The binder covered a patch of the target where the exposed side of a helix lay next to a run of strands and their connecting loops. Small and aliphatic side chains lined the middle of this surface, and charged ones, many of them basic, stood around its edge. The target was a cupin type-1 domain-containing protein from Acidobacteriaceae, and the binder was a three-helix miniprotein of 63 residues. The structures and binding effects described here, however plausible, were all computed and none was measured.

Target sequence: MLPRIVLSLTLLTSPAFAQTEPIIHTATDLQQREAKLLEAAKASPTGLAIGRLEDYGNDYTLLVVRTSTGESERHQLFADQMVIKTGTITLVTGGTMQGEHPNNGPGRPGETLGSGIEGGKEVLLQAGDIVHIPAGIPHWIKLAPGITTTYLVFKEK

Starting binder: SELIKLMILFLEEFLKGTKESLDIAEKTLDAIKDYIKENGDTSEDSQKALKYLMYLYYKGQGA

Predicted complex (target, then binder):
């Protein structure tokens, strides 16, 4: 009887490699992503398109294009650090969110959308401006007709 | 149809909600847009379906 070769399934446990090199989104890469997102935003029902640049669970980074005023938002678990890259917006914060409904998207608990905000504080923001919106604070990004904005959002717990 | 297969794939990957599955969902959404464009599909139903899938995907990112 020839001995059967028992092929042991050696699970090569790949060591969990920590990220050792920077992840770079160059200005040229961001401009190319913006161009693609702009075309998506034009086709989007709310004028919104989003590129996920980084996602680590407890923080994530978005590149956002808006071509029209969309829904108001409230993030229970994340603060928004926003950097306006292009265009001018009116940011409404606080007040009372109108038409609240849960954002039932996967993987993002504590998210609420609305049709707008009554009251609250309005501020005009332009390219280069940075704003911090604390977790739980309703906010709404309003655009004048024909205005497009691009902004970065760094979400932090 | 191929369009329906792509839309089902999008929904399956989107609903998984992992980082990797959301990347697949995004690429599948792009493929749906390209398929409609390449085949000249201007039907009201196809355009409404695409717009709804776009809404689901983008609102789910938490802008």
């Amino acid at each position: 009887m020839l001995p059967r070769i028992v092929l042991s399934l050696t699970l090569l446990t790949s060591p969990a490699f920590a990220q050792t090199e920077p992840i770079i989104h160059t200005a040229t890469d961001l401009q190319q992503r913006e161009a693609k997102l702009l075309e998506a935003a034009k086709a989007s029902p709310t004028g919104l398109a989003i590129g996920r640049l980084e996602d680590y669970g407890n923080d994530y980074t978005l590149l956002v294009v808006r071509t029209s005023t969309g829904e108001s938002e409230r993030h229970q678990l994340f603060a928004d650090q926003m950097v306006i890259k292009t265009g001018t917006i009116t940011l409404v914060t606080g007040g009372t969110m109108q038409g609240e409904h849960p954002n039932n998207g996967p993987g993002r608990p504590g998210e609420t959308l609305g049709s707008g905000i009554e009251g609250g504080k309005e501020v005009l923001l332009q390219a280069g401006d940075i704003v911090h919106i604390p977790a739980g604070i309703p906010h709404w990004i309003k655009l004048a007709p024909g205005i497009t904005t691009t902004y970065l959002v760094f979400k932090e717990k | 149809s191929e369009l329906i297969k792509l839309m089902i794939l999008f929904l399956e990957e989107f609903l998984k909600g992992t980082k990797e599955s959301l990347d697949i969902a995004e690429k599948t959404l792009d493929a749906i847009k390209d398929y409609i464009k390449e085949n000249g599909d201007t039907s009201e139903d196809s355009q409404k379906a695409l717009k709804y899938l776009m809404y689901l995907y983008y609102k789910g990112q938490g802008a």

In the starting model, the binder's third helix laid Met54, Tyr55 and Tyr58 against the target's helix and the adjoining loop and strand. Its second helix faced the target's Lys36, Arg52 and Asp55. Each trial was compared with the baseline, the best design up to that point.

The first trial put isoleucine in place of the binder's Glu2 and Lys27, and serine in place of Gly60. The first two had no lasting contact with the target, and Gly60 only grazed its Asn103 and Gly105. This variant's interface was predicted to bind better, and it became the baseline. Neither isoleucine engaged the target, and Ser60 merely brushed the same loop. Elsewhere, the binder's Glu26 and Lys59 gained hydrogen bonds to the target's Arg52 backbone and Asn103, respectively, and its Ala63 met the target's Val64. The benefit may have been indirect, and no single mutation could claim it.

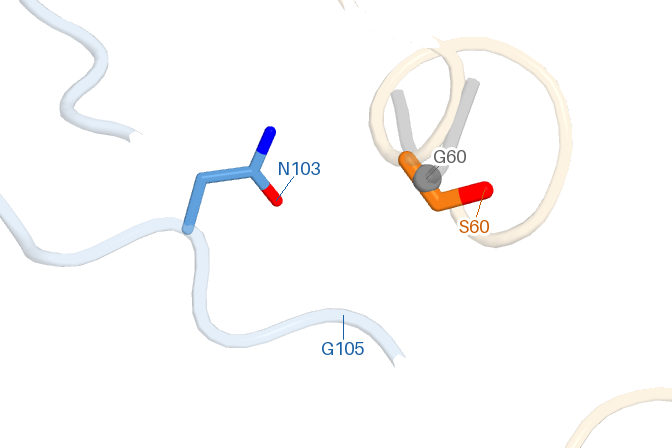
Serine in place of Gly60 near the target's Asn103 and Gly105, with the old residue gray, the new one orange and target residues blue. The close-ups each come from a single predicted structure, whose polar contacts are dashed; the text goes by what most predictions agree on, which may be fewer bonds.

The second trial put glutamine in place of the binder's Lys59, which hydrogen-bonded to the target's Asn103 through both side chain and backbone and rested on Leu113. Predicted affinity was essentially unaltered, and the baseline stood. Gln59 kept the backbone bond and the packing but turned its amide toward the target's Thr46 and Glu71, while the bond from the binder's Glu26 to Arg52 lapsed. A positive charge seemed unnecessary here.

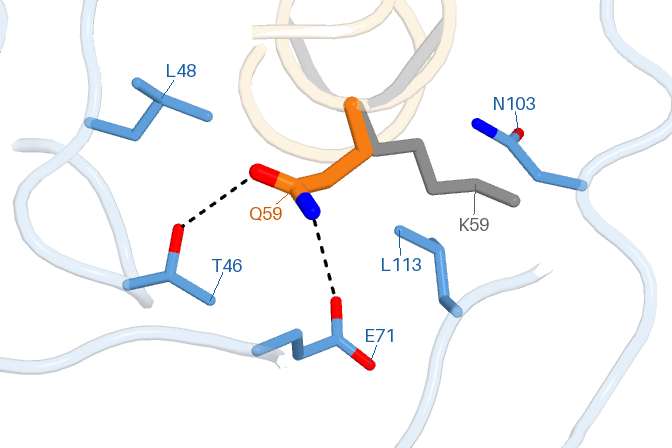
Glutamine in place of Lys59, with the target's Thr46, Glu71, Asn103 and Leu113.

Next came tyrosine in place of the binder's Lys19, glutamate in place of Asp23 and serine in place of Tyr58. On the target, Lys19 had bonded to Arg52 and leaned on Asp55, Asp23 had formed a salt bridge with Arg52, and Tyr58 had covered Leu48, Ala49 and Ile50. The resulting binder was predicted to grip far less firmly and could not be placed reliably. Stripping an aromatic ring from a hydrophobic patch was a plausible cause, but so was disturbing both partners of Arg52.

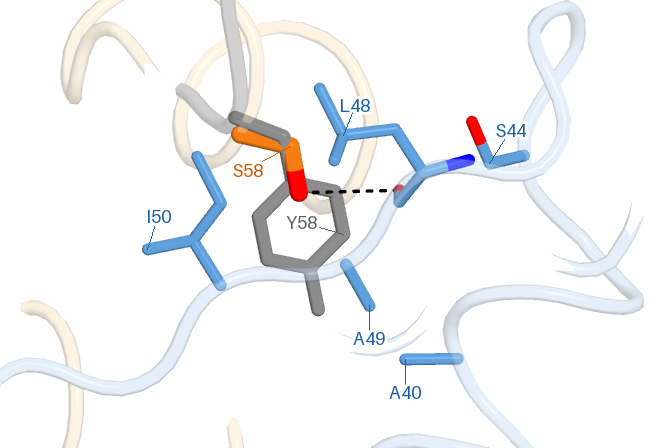
Serine in place of Tyr58, with the target's Leu48, Ala49 and Ile50.

The fourth trial put methionine in place of the binder's Lys33, which hardly reached the target's Ala40. The calculation suggested better binding, and the mutation was carried into the baseline. Met33 packed against Ala40, and the binder's Glu26 gained a salt bridge to the target's Arg33. A flexible nonpolar side chain probably suited the alanine's methyl group better than a charged one, particularly on a helix already bearing Arg33 and Lys36.

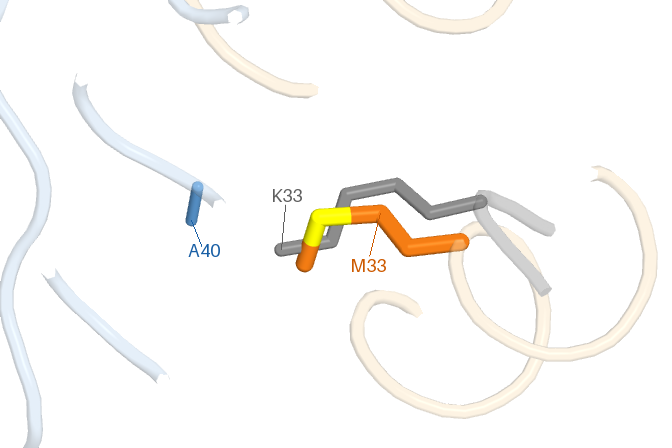
Methionine in place of Lys33, beside the target's Ala40.

The fifth trial combined glutamate in place of the binder's Asp23, methionine in place of Asp34 and leucine in place of Lys59. The aspartates had been paired with the target's Arg52 and Lys36, respectively, and the lysine with Asn103. With these mutations the complex was predicted to weaken greatly, and no trustworthy arrangement emerged. Methionine and leucine could not reproduce the polar side-chain interactions, and glutamate may have been too long for the Arg52 pairing, though these effects could not be separated.

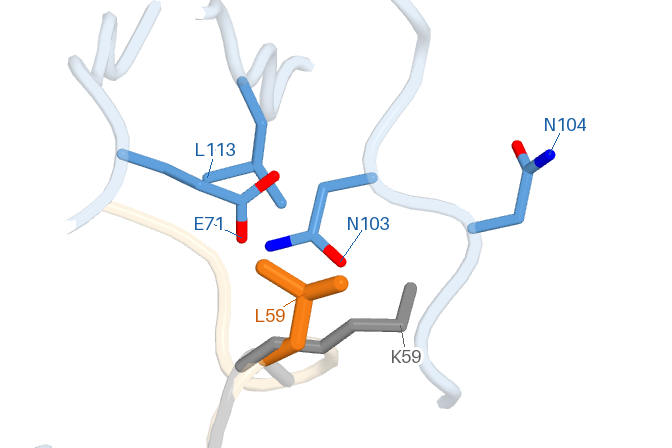
Leucine in place of Lys59, laid onto the earlier design's pose near the target's Glu71, Asn103 and Leu113.

Arginine in place of the binder's Lys19 was then tried with valine in place of Asp23 and leucine in place of Lys51. Besides the links from the first two to the target's Arg52, this involved Lys51, which bonded to the backbone of the target's Ala43 and lay on Pro45. Against the baseline, the predicted outcome was a loss. Arg19 still touched the target's Asp55 and Tyr56, and Leu51 still touched Pro45, but both hydrogen bonds and the salt bridge were gone. The binder's Tyr55 and Lys59 also lost hydrogen bonds. Packing alone apparently could not make up for these polar links.

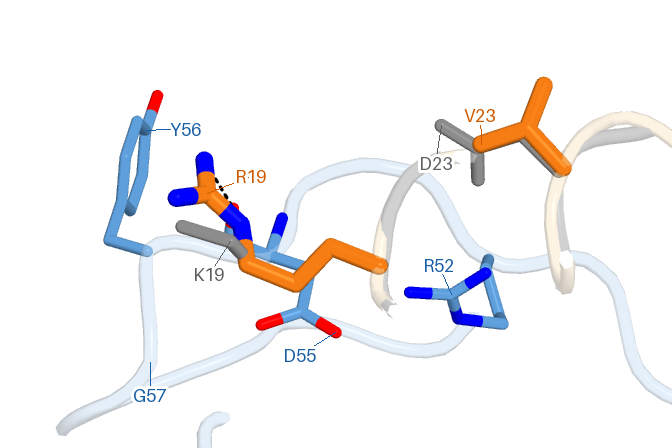
Arginine in place of Lys19 and valine in place of Asp23, with the target's Arg52, Asp55 and Tyr56.

The seventh trial put asparagine in place of the binder's Lys19, isoleucine in place of Lys51 and tryptophan in place of Met54. The lysines had bonded to the target's Arg52 and Ala43, and Met54 had nestled against Ala40, Ala43 and Ser44. The interface was predicted to bind much worse, with no dependable binding mode. An indole may have been too bulky so close to the target's helix, although losing either lysine could also have contributed.

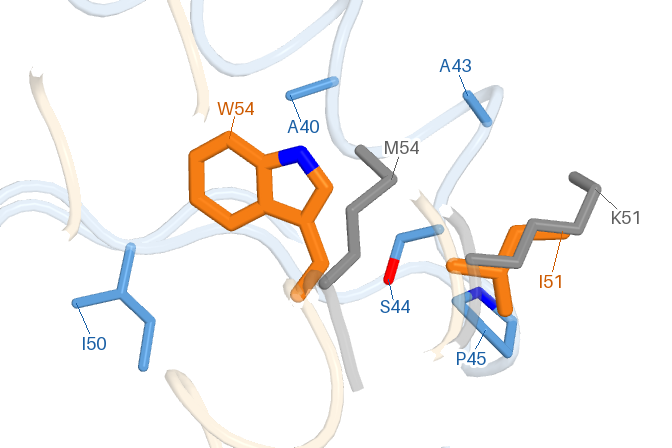
Tryptophan in place of Met54 and isoleucine in place of Lys51, laid onto the earlier design's pose by the target's Ala40, Ala43, Ser44 and Pro45.

Isoleucine in place of the binder's Ala63 was tested alone. This terminal alanine had sat against the target's Leu48, Ile50 and Val64, its backbone bonded to Tyr151. Predicted affinity was compromised. Ile63 left that site for the target's Glu73, making backbone bonds to His75 and Lys155, and the binder's Tyr55, Lys59 and Gln61 each lost a hydrogen bond. The site probably had room for a methyl group but not a branched side chain, so the tail was displaced.

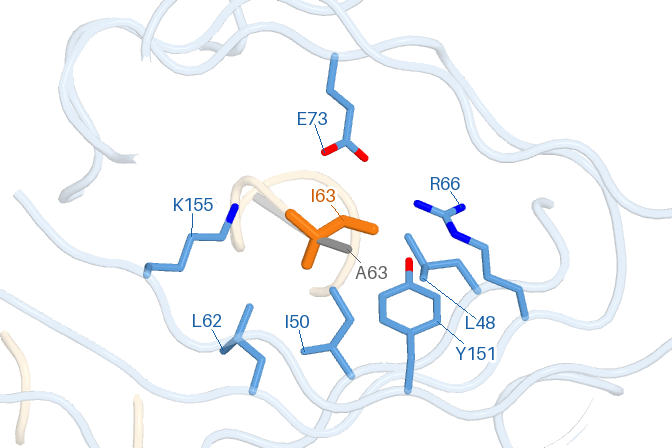
Isoleucine in place of Ala63, with the target's Leu48, Ile50, Glu73, Tyr151 and Lys155.

The ninth trial returned to glutamine in place of the binder's Lys59, the partner of the target's Asn103 and Leu113, now with Met33 present. This binder was predicted to grip about as firmly as the baseline, which was retained. Gln59 again bonded to the target's Thr46 and Glu71. The binder's Gln61 traded its bond to the target's Arg52 for a backbone bond to the target's Tyr60, so the exchanges may simply have balanced.

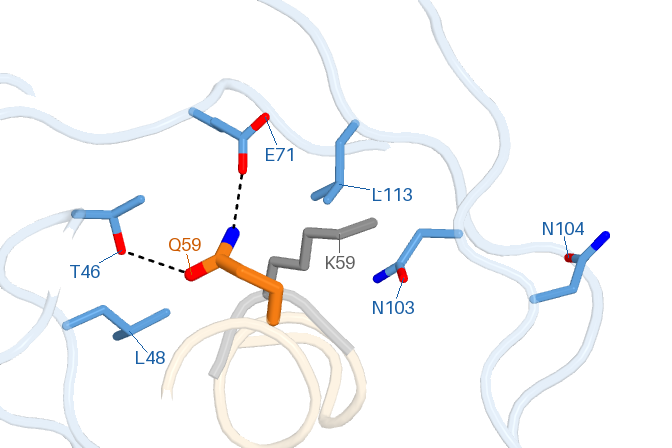
Glutamine in place of Lys59, among the target's Thr46, Glu71, Asn103 and Leu113.

The tenth trial put valine in place of the binder's Phe14, tryptophan in place of Lys51 and tyrosine in place of Gly62. Phe14 had rested on the target's Pro106, Lys51 had bonded to Ala43, and the Gly62 backbone had bonded to Lys155. Modelling suggested far poorer binding and gave no convincing placement. A ring at position 62 might have crowded the tail or denied it a conformation open to glycine, but the other mutations were suspects too.

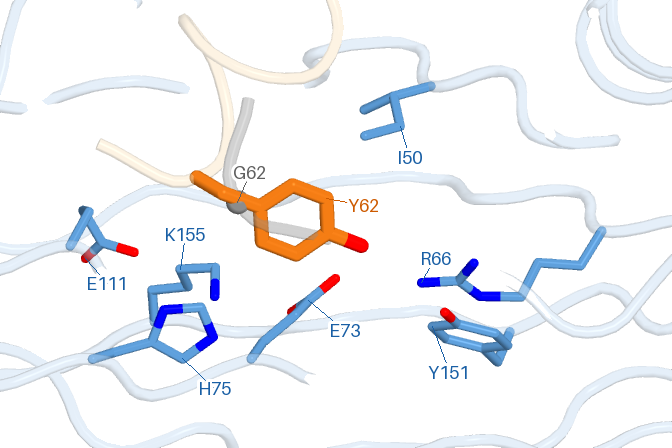
Tyrosine in place of Gly62, with the target's Arg66, Glu73, His75 and Lys155.

Methionine in place of the binder's Gln61 followed. The glutamine had packed against the target's Ile50 and Arg52 and hydrogen-bonded to the latter. The modelled complex stayed about as stable as before, so the mutation was not kept. Met61 lost that bond but reached the target's Leu62 and made a backbone bond to its Tyr60, amid small rearrangements elsewhere. Added hydrophobic contact plausibly offset the lost polar one.

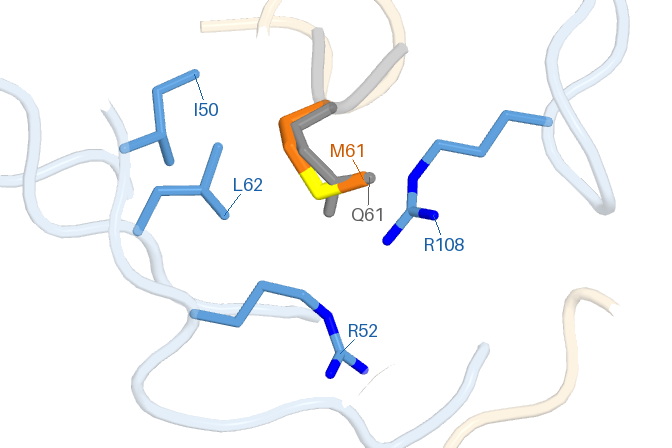
Methionine in place of Gln61, with the target's Ile50, Arg52 and Leu62.

The twelfth trial put glutamine in place of the binder's Met54, which lay on the target's Ala40, Ala43 and Ser44. Relative to the baseline, the predicted outcome was a wash. Gln54 still packed on Ala43 and Ser44 and hydrogen-bonded to the backbone of Ala40 and Ser44. The exposed backbone there seemed to let an amide stand in for a nonpolar side chain of similar length.

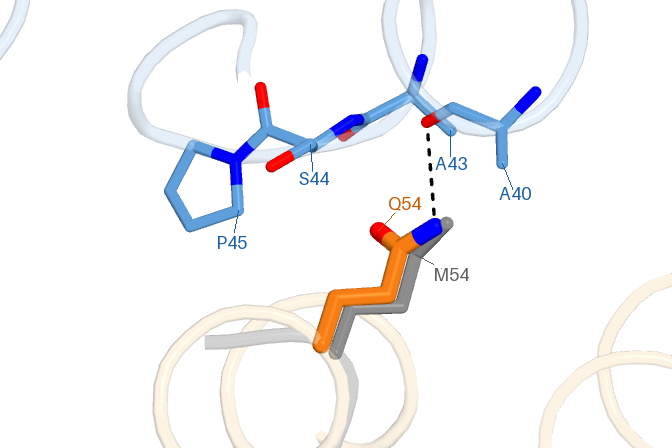
Glutamine in place of Met54, with the target's Ala40, Ala43 and Ser44.

Histidine in place of the binder's Tyr35 altered a residue with no persistent target contact. The interface was predicted to bind much as before. His35 also stayed clear of the target, which probably explained the indifference.

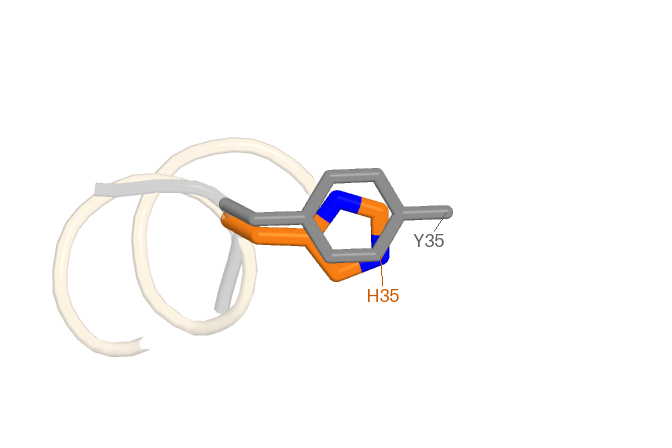
Histidine in place of Tyr35, with no target residue near enough to be drawn.

The fourteenth trial combined tyrosine in place of the binder's Phe14, glycine in place of Ala25 and glutamine in place of Lys59. Phe14 had touched the target's Pro106 and Lys59 its Asn103 and Leu113, whereas Ala25 lay outside the interface. Predicted affinity was again about the same, and the baseline remained. Tyr14 kept the proline contact and Gly25 made none. Gln59 retained only its backbone bond and its packing on Leu113, suggesting that a side-chain hydrogen bond there was dispensable.

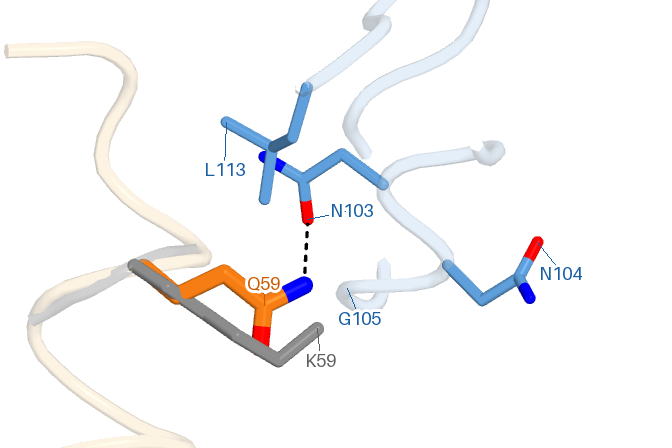
Glutamine in place of Lys59, near the target's Asn103, Gly105 and Leu113.

Then came histidine in place of the binder's Phe14, tryptophan in place of Asp23 and serine in place of Lys59, whose main target partners had been Pro106, Arg52 and Asn103, respectively. This binder was predicted to grip less firmly, and it shifted on the target. His14 stayed on Pro106, Trp23 found no partner, and Ser59 bonded instead to the target's Ser44 and Leu48. The binder's Lys19 lost its hold on Arg52 and Asp55, and its Glu26 switched from the target's Arg33 to Lys36. Releasing contacts on both helices may have let the binder slide.

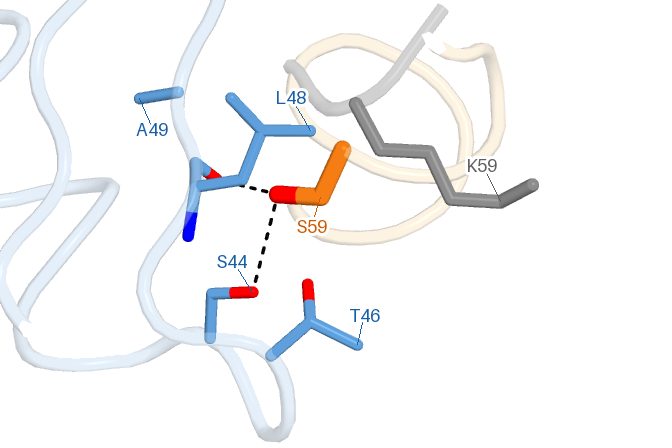
Serine in place of Lys59, with the old binder laid onto the new pose near the target's Ser44, Thr46 and Leu48.

The sixteenth trial put glutamine in place of the binder's Lys19, phenylalanine in place of Tyr58 and isoleucine in place of Lys59. On the target, these had engaged Arg52 through Tyr56, Leu48 through Ile50, and Asn103 with Leu113, respectively. The calculation pointed to much poorer binding. Yet Gln19 kept the bond to Arg52, Phe58 covered the same strand plus Ala40, and Ile59 kept its backbone bond and packing. The modest losses, a touch on Tyr56 and the side-chain bond to Asn103, did not explain so large a drop.

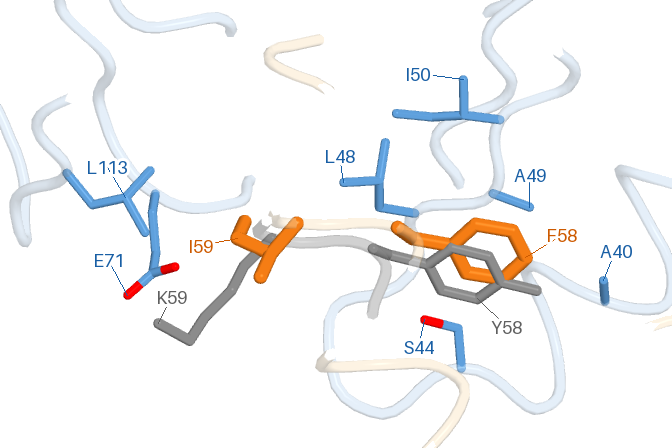
Phenylalanine in place of Tyr58 and isoleucine in place of Lys59, with the target's Leu48, Ala49, Ile50 and Leu113.

Glutamate in place of the binder's Leu15 changed a residue that only skimmed the target's Pro106. The complex was predicted to hold about as well as before, and the mutation was set aside. Glu15 was equally peripheral, so its charge presumably mattered little.

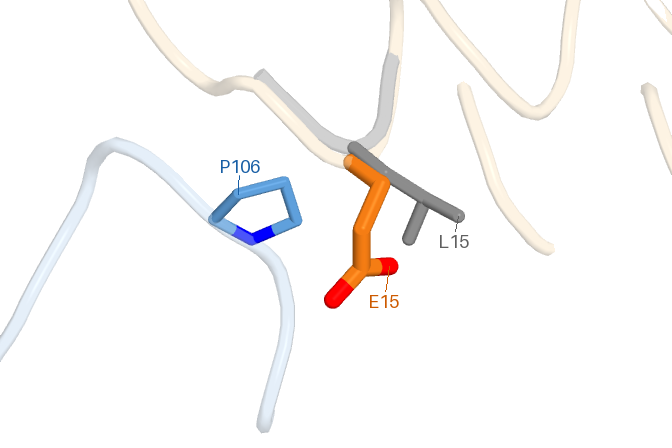
Glutamate in place of Leu15, near the target's Pro106.

The eighteenth trial put proline in place of the binder's Leu22, asparagine in place of Asp23 and glutamine in place of Glu26. All three had contacted the target's Arg52, and Glu26 had also paired with its Arg33. The predicted outcome against the baseline was a loss. Pro22 made no contact, Asn23 scarcely reached Arg52, and Gln26 kept a bond to that residue's backbone, but both salt bridges disappeared. Neutralizing two acids opposite arginines was a likely cause, and proline may also have strained the helix.

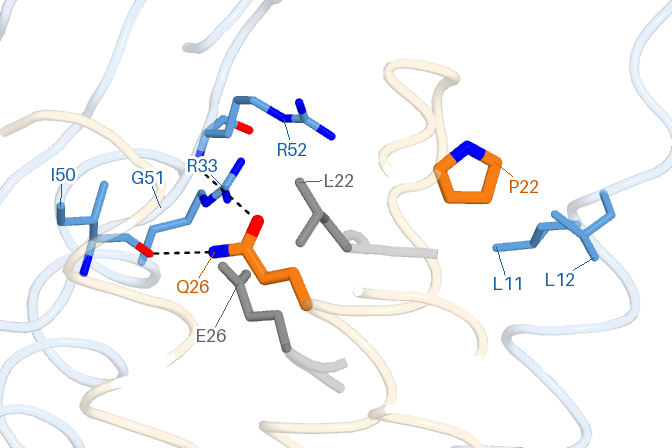
Glutamine in place of Glu26 and proline in place of Leu22, with the target's Arg33, Gly51 and Arg52.

The nineteenth trial put histidine in place of the binder's Lys19, asparagine in place of Asp23 and leucine in place of Ser60. The first two had held the target's Arg52, while Ser60 lightly touched the loop from Asn103 to Arg108. The interface was predicted to bind worse. His19 kept only the contact with the target's Asp55, and Asn23 made a neutral hydrogen bond to Arg52. Leu60 packed on the target's Gly105 and Arg108, but the binder's Tyr55 and Lys59 lost hydrogen bonds. The new packing apparently did not repay the weakened polar network.

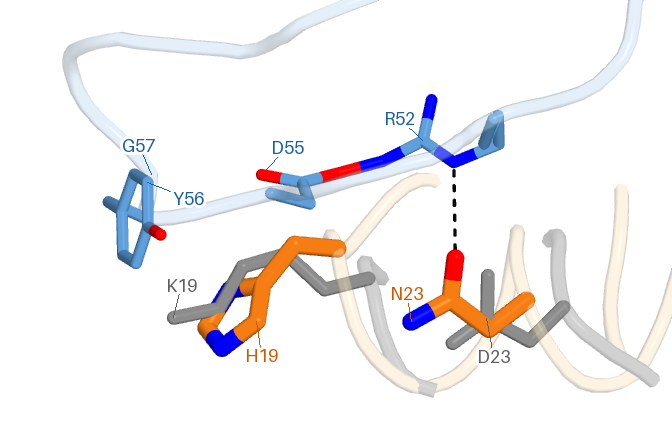
Histidine in place of Lys19 and asparagine in place of Asp23, with the target's Arg52, Asp55 and Tyr56.

The best design overall was therefore the one from the fourth trial, carrying Ile2, Ile27, Met33 and Ser60. Its interface was modelled with confidence, and it was predicted to bind far better than the starting binder.

Final binder: SILIKLMILFLEEFLKGTKESLDIAEITLDAIMDYIKENGDTSEDSQKALKYLMYLYYKSQGA

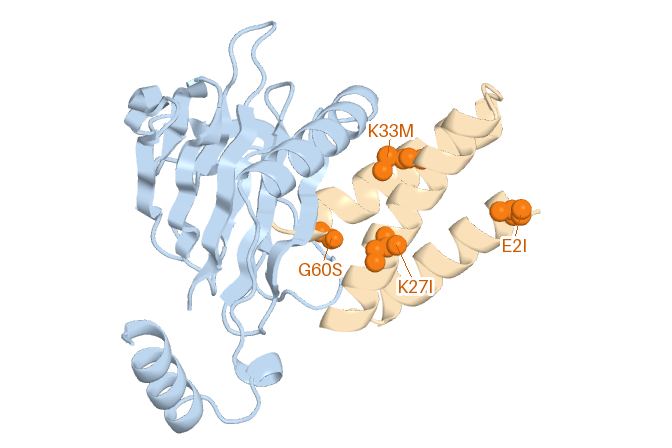
The final complex, with the target pale blue, the binder pale orange and the side chains that differ from the start as orange spheres.

The predictions favored a binder with a close-fitting, largely nonpolar center. Methionine at binder position 33 suited the target's Ala40, and a small residue at 63 fitted against Leu48, Ile50 and Val64, where isoleucine did not. These were the clearest lessons, because each was tested alone. The binder's Tyr58 covered the target's Leu48 through Ile50, and its Tyr55 reached Thr46 and Glu71. Binder positions 54 and 61 accepted methionine or glutamine, and 59 accepted lysine or glutamine, while 15 and 35 tolerated the changes tried.

Around that center, the models favored acids facing the target's basic residues, with the binder's Asp23 on Arg52, Glu26 on Arg33 and Asp34 on Lys36. They also favored keeping the binder's Lys19 and Lys51 for their hydrogen bonds to the target. Every variant that changed position 19, 23, 51 or 58 was predicted to bind worse, although each carried other mutations. With the same caveat, the predictions argued against bulky rings at 54 and 62, proline in the second helix, and trading the polar rim for hydrophobic side chains.